# Designing a minibinder against a Sphingomonas S4 domain protein

The target is an RNA-binding S4 domain-containing protein from Sphingomonas, and the sequence used here may be just one domain of it.

Target sequence: MADTTLRLDQFLCFARFARTRSIAQALIGEGHIRLDGRAIHKSSAQVKVGSVLGLPVGGQVRVVRVEAIPDRRGPAPEAQACYRDLV

The site centers on strands carrying the target's V52, G54, Q60, V61 and V63. Around them lie the helical residue E30 and the loop residues H32, R34, G59, L86 and V87. The binder is a 93-residue minibinder that meets this site with two helices.

Starting binder: SPSSAAAAEEAQFQFVMRHHRDAIRDAEETVRRRERQLQQGEEEEEEGGDGFEQYARRARRLRSARRYLRALRRSMLRVYLRHQERVRRRAQQ

In silico complex, binder last:
């Protein structure tokens, strides 16, 4: 069975780090998102359980580990269950 | 065990600090690069066309990079200070 992954732009939207996929794509294009220690500019980069993201959101820098891959943009508690803040 | 949990906590702290140091280094380089690009764009915009809008775009990107670098530095300091407080409290037990 292949590992479950999700595009970075979809993950940011479903996990509620961005309100829409277009906003997620703009955020990625600014070059301030890091995935597993590398700056990522491609919206199609794949996110999996165990991935570590550096995210410039809300005037803060968050470092999160992905705990589950969301299958939809659900309520905030569901989204929050998909990751853990490392800070 | 408590010593295993403390080792795991220390490892996570070191990982997060390394993340911040690497990100700051990359962000500093990005700021320097965008400063140069903005200066070069001033010279090139005498050629006309959409040059003024390109200059404005480069200026926005530079401001964004500088804001991000400041946020990274604040975040790293916050992470460090919280960890030092945790270590201090643990030593008091």
């Amino acid at each position: 069975m292949a590992d479950t992954t999700l595009r970075l732009d979809q993950f940011l939207c479903f996990a509620r780090f961005a309100r829409t996929r277009s906003i997620a794509q703009a955020l990625i294009g600014e070059g301030h998102i890091r995935l597993d220690g590398r700056a990522i500019h491609k919206s199609s980069a794949q996110v999996k359980v165990g991935s570590v993201l550096g995210l410039p959101v809300g005037g803060q820098v968050r470092v999160v580990r992905v705990e589950a891959i969301p299958d939809r943009r659900g309520p905030a508690p569901e989204a929050q269950a998909c990751y853990r803040d490392l800070v | 065990s408590p010593s295993s949990a403390a080792a795991a906590e220390e490892a996570q702290f070191q990982f997060v600090m390394r993340h911040h140091r690497d990100a700051i280094r990359d962000a500093e380089e990005t700021v320097r690069r965008r400063e140069r690009q903005l200066q070069q764009g001033e010279e090139e915009e005498e050629e006309g066309g959409d040059g003024f809008e390109q200059y404005a775009r480069r200026a926005r990107r530079l401001r964004s990079a500088r804001r991000y670098l400041r946020a990274l530095r604040r975040s790293m300091l916050r992470v460090y200070l919280r960890h030092q407080e945790r270590v201090r409290r643990r030593a008091q037990q």

On the binder's helix 1, Q12, F15 and V16 gather around the target's L86, while H19, A23 and D26 meet the target's R34. On helix 2, Y68 touches the target's H32 and P56, L72 and S75 rest against its V61, and V79 reaches its V87.

All structures and binding effects here are computed, and however plausible, none has been measured. Each trial edits the reference, meaning the best design so far, and is compared with it.

## Trial 1: A23→M/R82→A

The model says A23→M/R82→A greatly weakens the interface with the target. In the reference, A23 on helix 1 lies against the target's R34, and R82 on helix 2 only grazes the target's V87. The variant cannot be placed reliably, so its contacts are unknown. Methionine may be too long for the space beside R34, but the two edits cannot be separated. Neither is kept.

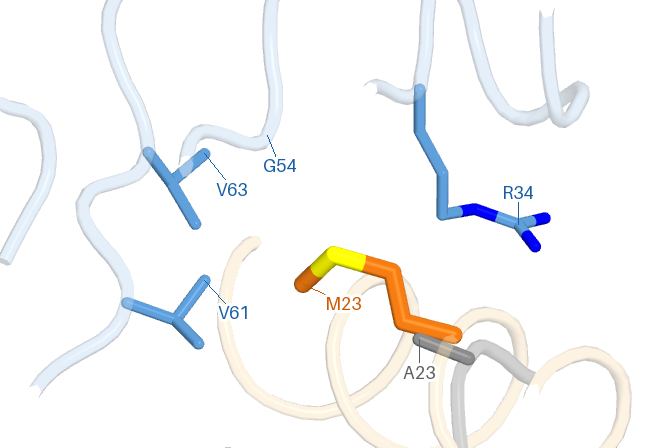
A23→M with the target's R34, G54, V61 and V63; in all close-ups the old side chain is gray, the new one orange and the target's residues blue. The close-ups each come from a single predicted structure, whose polar contacts are dashed; the description keeps to bonds found in a majority of the models.

## Trial 2: Q12→R/R82→L

Once Q12→R/R82→L is introduced, the design is predicted to become a tighter binder. On helix 1, arginine does what glutamine did, lying against the target's L86 and hydrogen bonding to its backbone. On helix 2, L82 gives up the faint contact with the target's V87. The binder's S75 also gains a hydrogen bond to the target's V61 backbone, which may contribute, though neither edit can be credited alone. Both carry forward into the new reference.

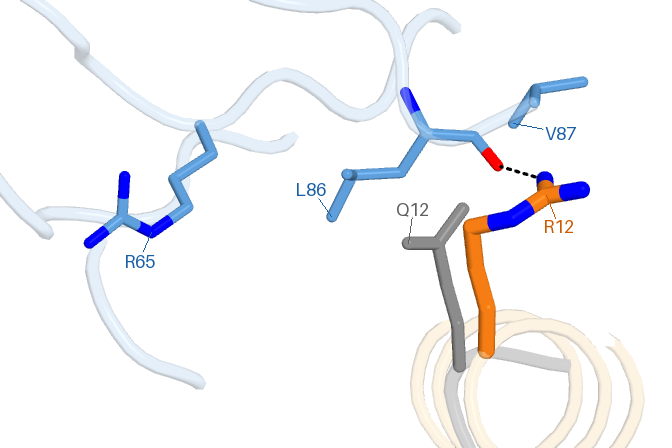
Q12→R with the target's R65, L86 and V87.

## Trial 3: L77→R

Predicted affinity for the L77→R variant stays about the same. This helix 2 position makes no lasting contact with the target as leucine or as arginine, which probably explains why it accepts a charge in place of a hydrophobic side chain. The reference is unchanged.

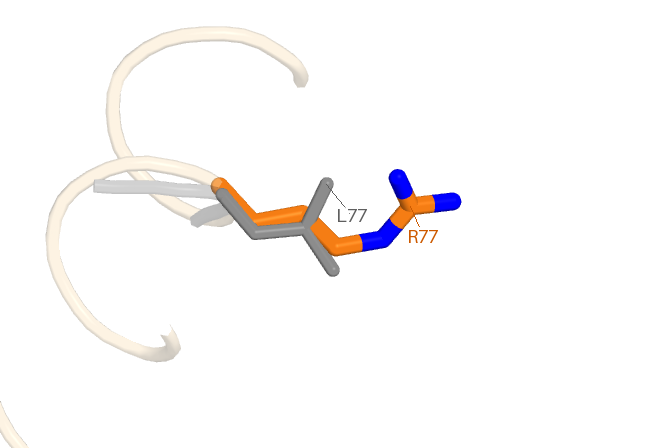
L77→R, with no target residue close enough to draw.

## Trial 4: A5→I

With A5→I, the binder is expected to grip the target about as well as before. Position 5, early in helix 1, stays clear of the target with either side chain. The hydrogen bond from the binder's R12 to the target's L86 backbone disappears at no evident cost, suggesting that it contributes little. The edit is not kept.

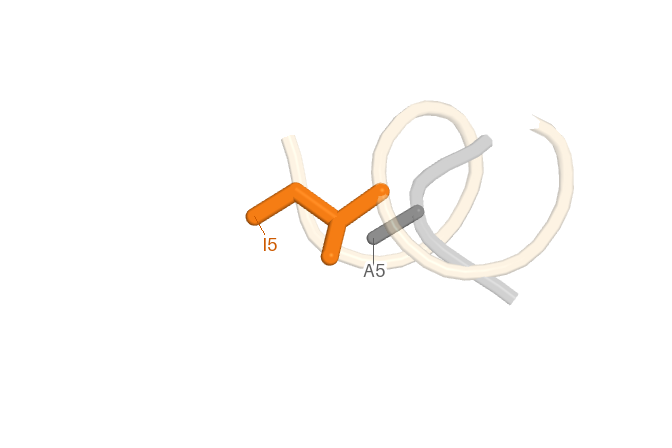
A5→I, with no target residue near enough to show.

## Trial 5: Y68→L/R74→F

For the Y68→L/R74→F variant, the computed binding affinity declines sharply. In the reference, Y68 on helix 2 hydrogen bonds to the target's H32 backbone and leans against H32 and P56, while R74 on the same helix just brushes the target's G59. No trustworthy complex emerges for the variant. Leucine has neither tyrosine's ring nor its hydroxyl, a plausible cause, although R74→F may share the blame. Both edits are dropped.

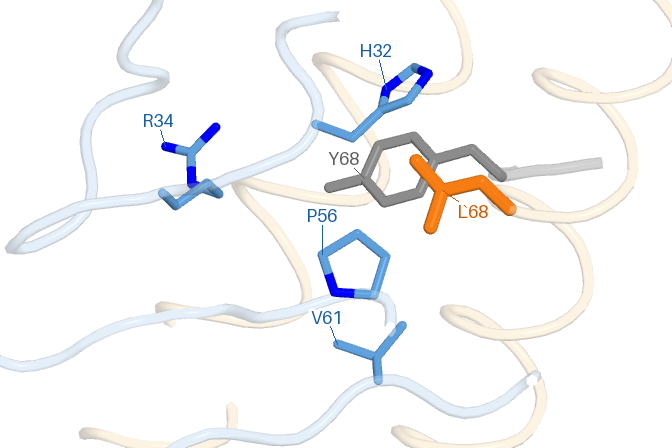
Y68→L with the target's H32, R34, P56 and V61.

## Trial 6: F15→Q

For F15→Q, the model expects binding to fall. The phenylalanine on helix 1 covers the target's V52 and L86, whereas glutamine hardly reaches either. The binder's V16 picks up a contact with the target's V63, and its R12 loses the bond to the L86 backbone. A polar amide is likely a poor substitute for an aromatic ring against these two hydrophobic side chains. F15 stays.

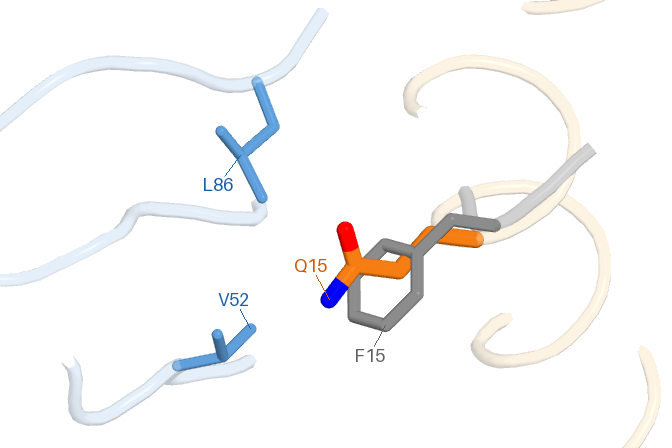
F15→Q with the target's V52 and L86.

## Trial 7: D26→Q/Y68→F

The model says D26→Q/Y68→F severely weakens the interface. In the reference, D26 on helix 1 forms a salt bridge with the target's R34, and Y68 on helix 2 bonds to the target's H32 backbone. Glutamine removes the charge for the first interaction, and phenylalanine removes the hydroxyl for the second. The variant's placement is too uncertain to show which loss matters more. The reference stands.

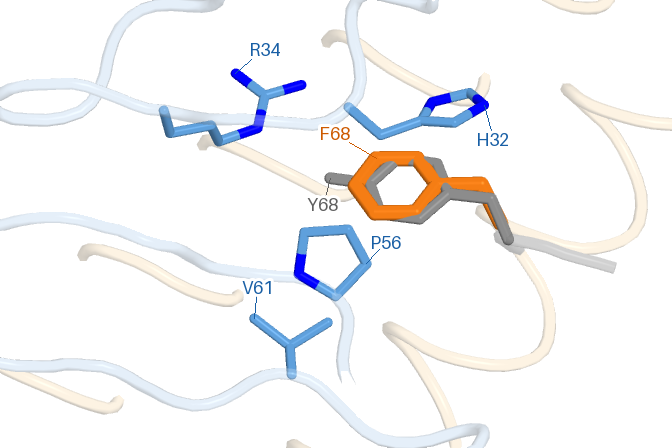
Y68→F with the target's H32, R34, P56 and V61.

## Trial 8: F13→H/H20→Y

Once F13→H/H20→Y is introduced, the modelled binder becomes tighter. Both positions are on helix 1, and position 13 stays off the target before and after. H20 only skims the target's V61 and V63, but the longer tyrosine settles against both and hydrogen bonds to the V61 backbone.

Helix 2 adjusts too: Y68 trades the target's P56 for V61, A71 meets the target's Q60, and S75 gains a hydrogen bond to Q60. The binder's R12 loses its bond to the target's L86. The contacts make Y20 the likelier source of the gain, but it is not tested alone. Both edits enter the reference.

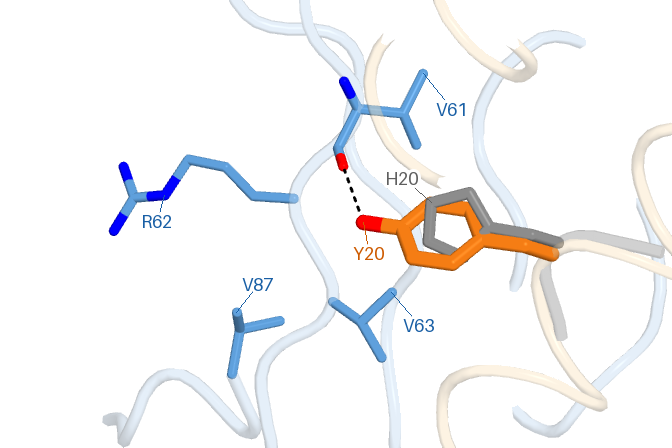
H20→Y with the target's V61, R62, V63 and V87.

## Trial 9: S75→N

Predicted affinity for the S75→N variant goes down steeply. The serine on helix 2 sits against the target's V61 and hydrogen bonds to both the V61 backbone and Q60. With asparagine, the model finds no dependable binding arrangement. Asparagine can also form hydrogen bonds, so its greater size and different geometry are the probable problem this close to the strand. S75 is retained.

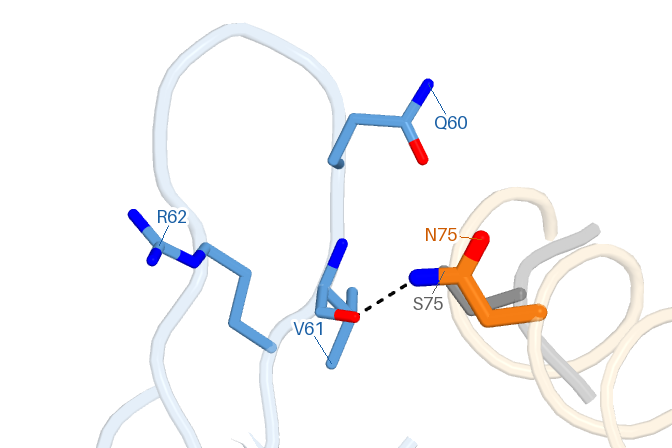
S75→N with the target's Q60, V61 and R62.

## Trial 10: A71→L/R86→Q

With A71→L/R86→Q, the binder's predicted grip is about the same. On helix 2, A71 touches the target's G59 and Q60, and leucine extends this to P56 and V61. The binder's R86, on the same helix, loses its slight contact with the target's V87 on becoming glutamine. Meanwhile the binder's Y68 shifts from V61 to P56, and its S75 loses the bond to Q60. Gains and losses may simply cancel. Neither edit is kept.

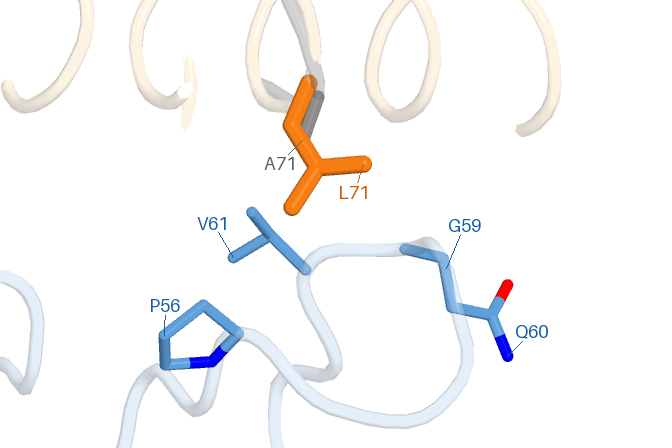
A71→L with the target's P56, G59, Q60 and V61.

## Trial 11: V16→A/A71→E

For the V16→A/A71→E variant, the computed affinity holds steady. On helix 1, A16 touches the target's V87 where valine touched L86. On helix 2, E71 keeps the contact with the target's G59 but not Q60, and the binder's S75 again loses its bond to Q60. Both positions appear to have some latitude, and that bond seems dispensable. The reference remains as it is.

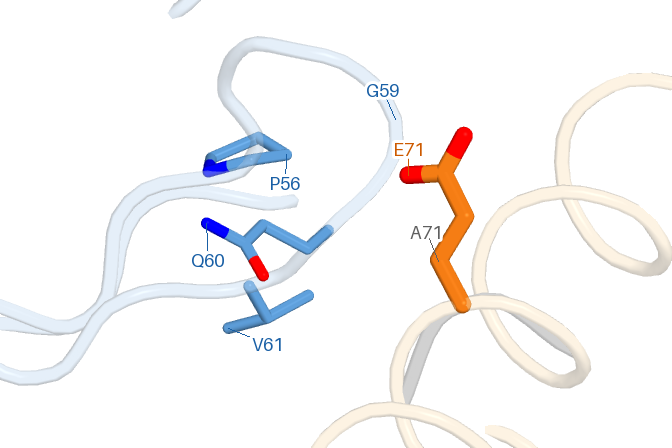
A71→E with the target's P56, G59, Q60 and V61.

## Trial 12: A71→L/S75→R

For A71→L/S75→R, the model expects binding to fall a long way. R75 still hydrogen bonds to the target's Q60, but loses serine's backbone bond and close contact with the target's V61. One helical turn away, L71 touches only the target's G59. The binder's Y68 also leaves V61, while its V16 gains the target's V87. Since A71→L is tolerated in trial 10, suspicion falls on the bulky arginine, which may push helix 2 off the strand. Both edits are discarded.

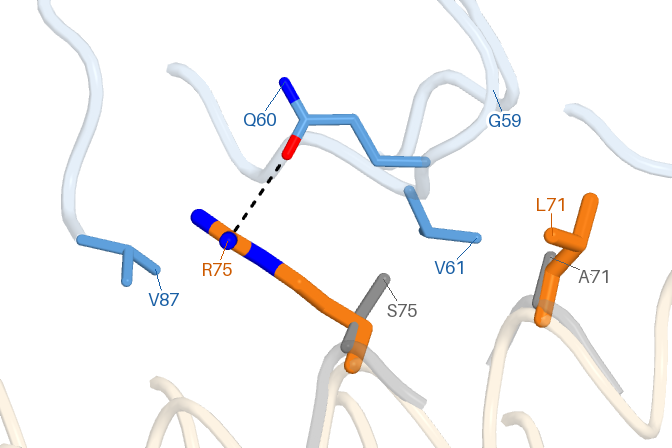
S75→R and A71→L with the target's G59, Q60, V61 and V87.

## Trial 13: Y20→L/S75→T

The model says Y20→L/S75→T weakens the interface. On helix 1, leucine loses tyrosine's hydrogen bond and contact with the target's V61, and only grazes V63. On helix 2, threonine preserves all of serine's interactions with the target's Q60 and V61, while Y68 moves from V61 to the target's P56. This points to the loss of Y20, though a cost from threonine's extra methyl group cannot be excluded. The reference keeps Y20 and S75.

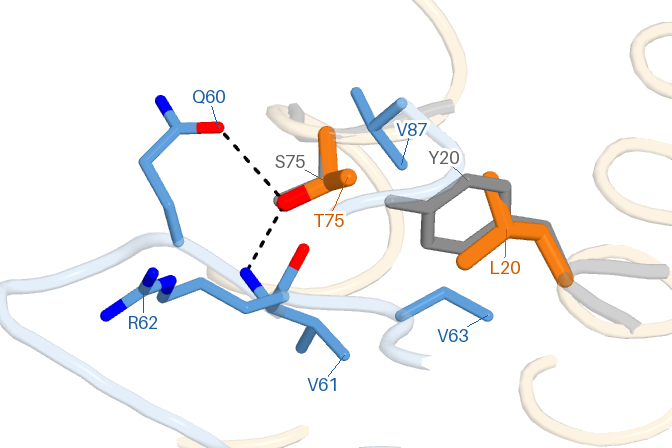
S75→T and Y20→L with the target's Q60, V61, R62, V63 and V87.

## Trial 14: D26→Y/A71→Q

Once D26→Y/A71→Q is introduced, the design is predicted to be a weaker binder. Y26 on helix 1 gives up the salt bridge with the target's R34, instead touching the target's A39 and hydrogen bonding to its H41. Q71 on helix 2 touches only the target's G59, and the binder's S75 loses its bond to Q60. Those helix 2 changes resemble the ones tolerated in trial 11, so the missing charge pair is the likelier cause. Neither edit carries forward.

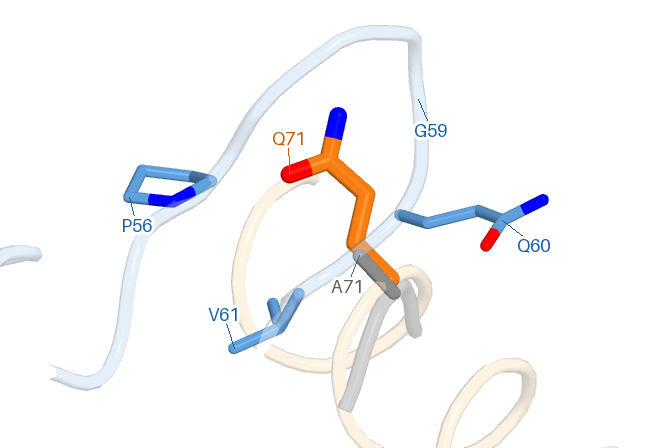
A71→Q with the target's P56, G59, Q60 and V61.

## Trial 15: L72→Y

Predicted affinity for the L72→Y variant goes down sharply. Tyrosine keeps leucine's contact with the target's V61 and adds a hydrogen bond to the target's H32 backbone. Its helix 2 neighbors are disturbed, however: Y68 slips from V61 to the target's P56, and A71 loses the target's Q60. Similar shifts cost little elsewhere, so the contacts do not fully explain the drop. The ring may be too large for this spot. L72 stays.

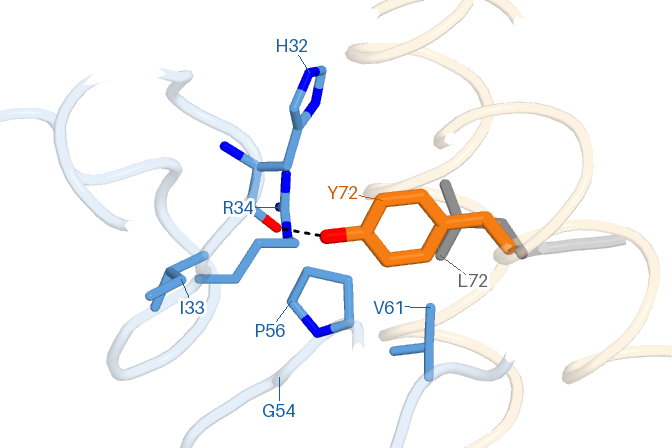
L72→Y with the target's H32, I33, R34, G54, P56 and V61.

## Trial 16: V79→A

With V79→A, the binder is expected to grip the target better. Both valine and alanine at this helix 2 position touch the target's V87, so the contacts do not account for the gain. Alanine favors helices more than valine does, and its smaller size may ease the fit, but both reasons are conjecture. The edit joins the reference.

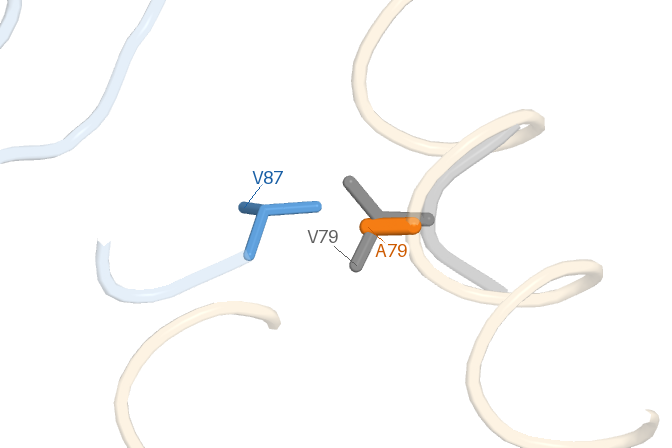
V79→A with the target's V87.

## Trial 17: S3→A/L77→R

For the S3→A/L77→R variant, the modelled affinity holds steady. Neither position 3 on helix 1 nor position 77 on helix 2 engages the target, before or after. The binder's R74 gains a contact with the target's Q60, to no evident benefit. These edits are not kept.

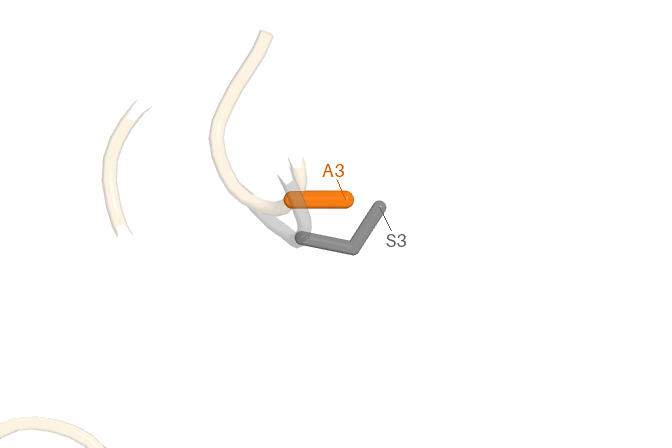
S3→A, with no target residue close enough to draw.

## The final design

The best design overall comes from trial 16 and carries Q12→R/F13→H/H20→Y/V79→A/R82→L. It is predicted to bind far better than the starting design, and its interface is modelled with confidence. In that complex, the binder's R12 again bonds to the target's L86 backbone, and its R74 bonds to the target's G59 backbone.

Final binder: SPSSAAAAEEARHQFVMRHYRDAIRDAEETVRRRERQLQQGEEEEEEGGDGFEQYARRARRLRSARRYLRALRRSMLRAYLLHQERVRRRAQQ

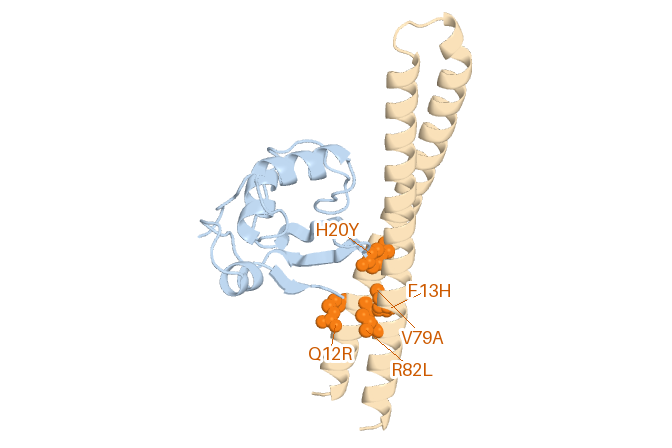
The whole final complex, with the target pale blue, the binder pale orange and the side chains that differ from the start as orange spheres.

## What this target wants from a binder

The predictions favor a close fit around the target's V61, combining hydrophobic contact with hydrogen bonds to its backbone. On the binder, that means tyrosine at 20, a medium-sized hydrophobic residue such as leucine at 72, and a small hydroxyl side chain at 75. Serine is the best supported there, though threonine makes the same contacts.

Around that center, they favor the binder's aromatic F15 against the target's V52 and L86, and a small alanine at 79 against the target's V87. They also support keeping the binder's acidic D26 and small A23 beside the target's R34, and its Y68 at the target's H32 backbone, although these three are only tested in paired edits. Binder positions 16 and 71 tolerate some variation, and the edits at 3, 5 and 77 make little difference.

The changes to avoid, by these predictions, are asparagine or arginine at 75, tyrosine at 72, glutamine at 15, and probably any loss of the Y20 or Y68 hydroxyl or the D26 charge. A new contact or hydrogen bond is not enough when it disturbs the fit already there.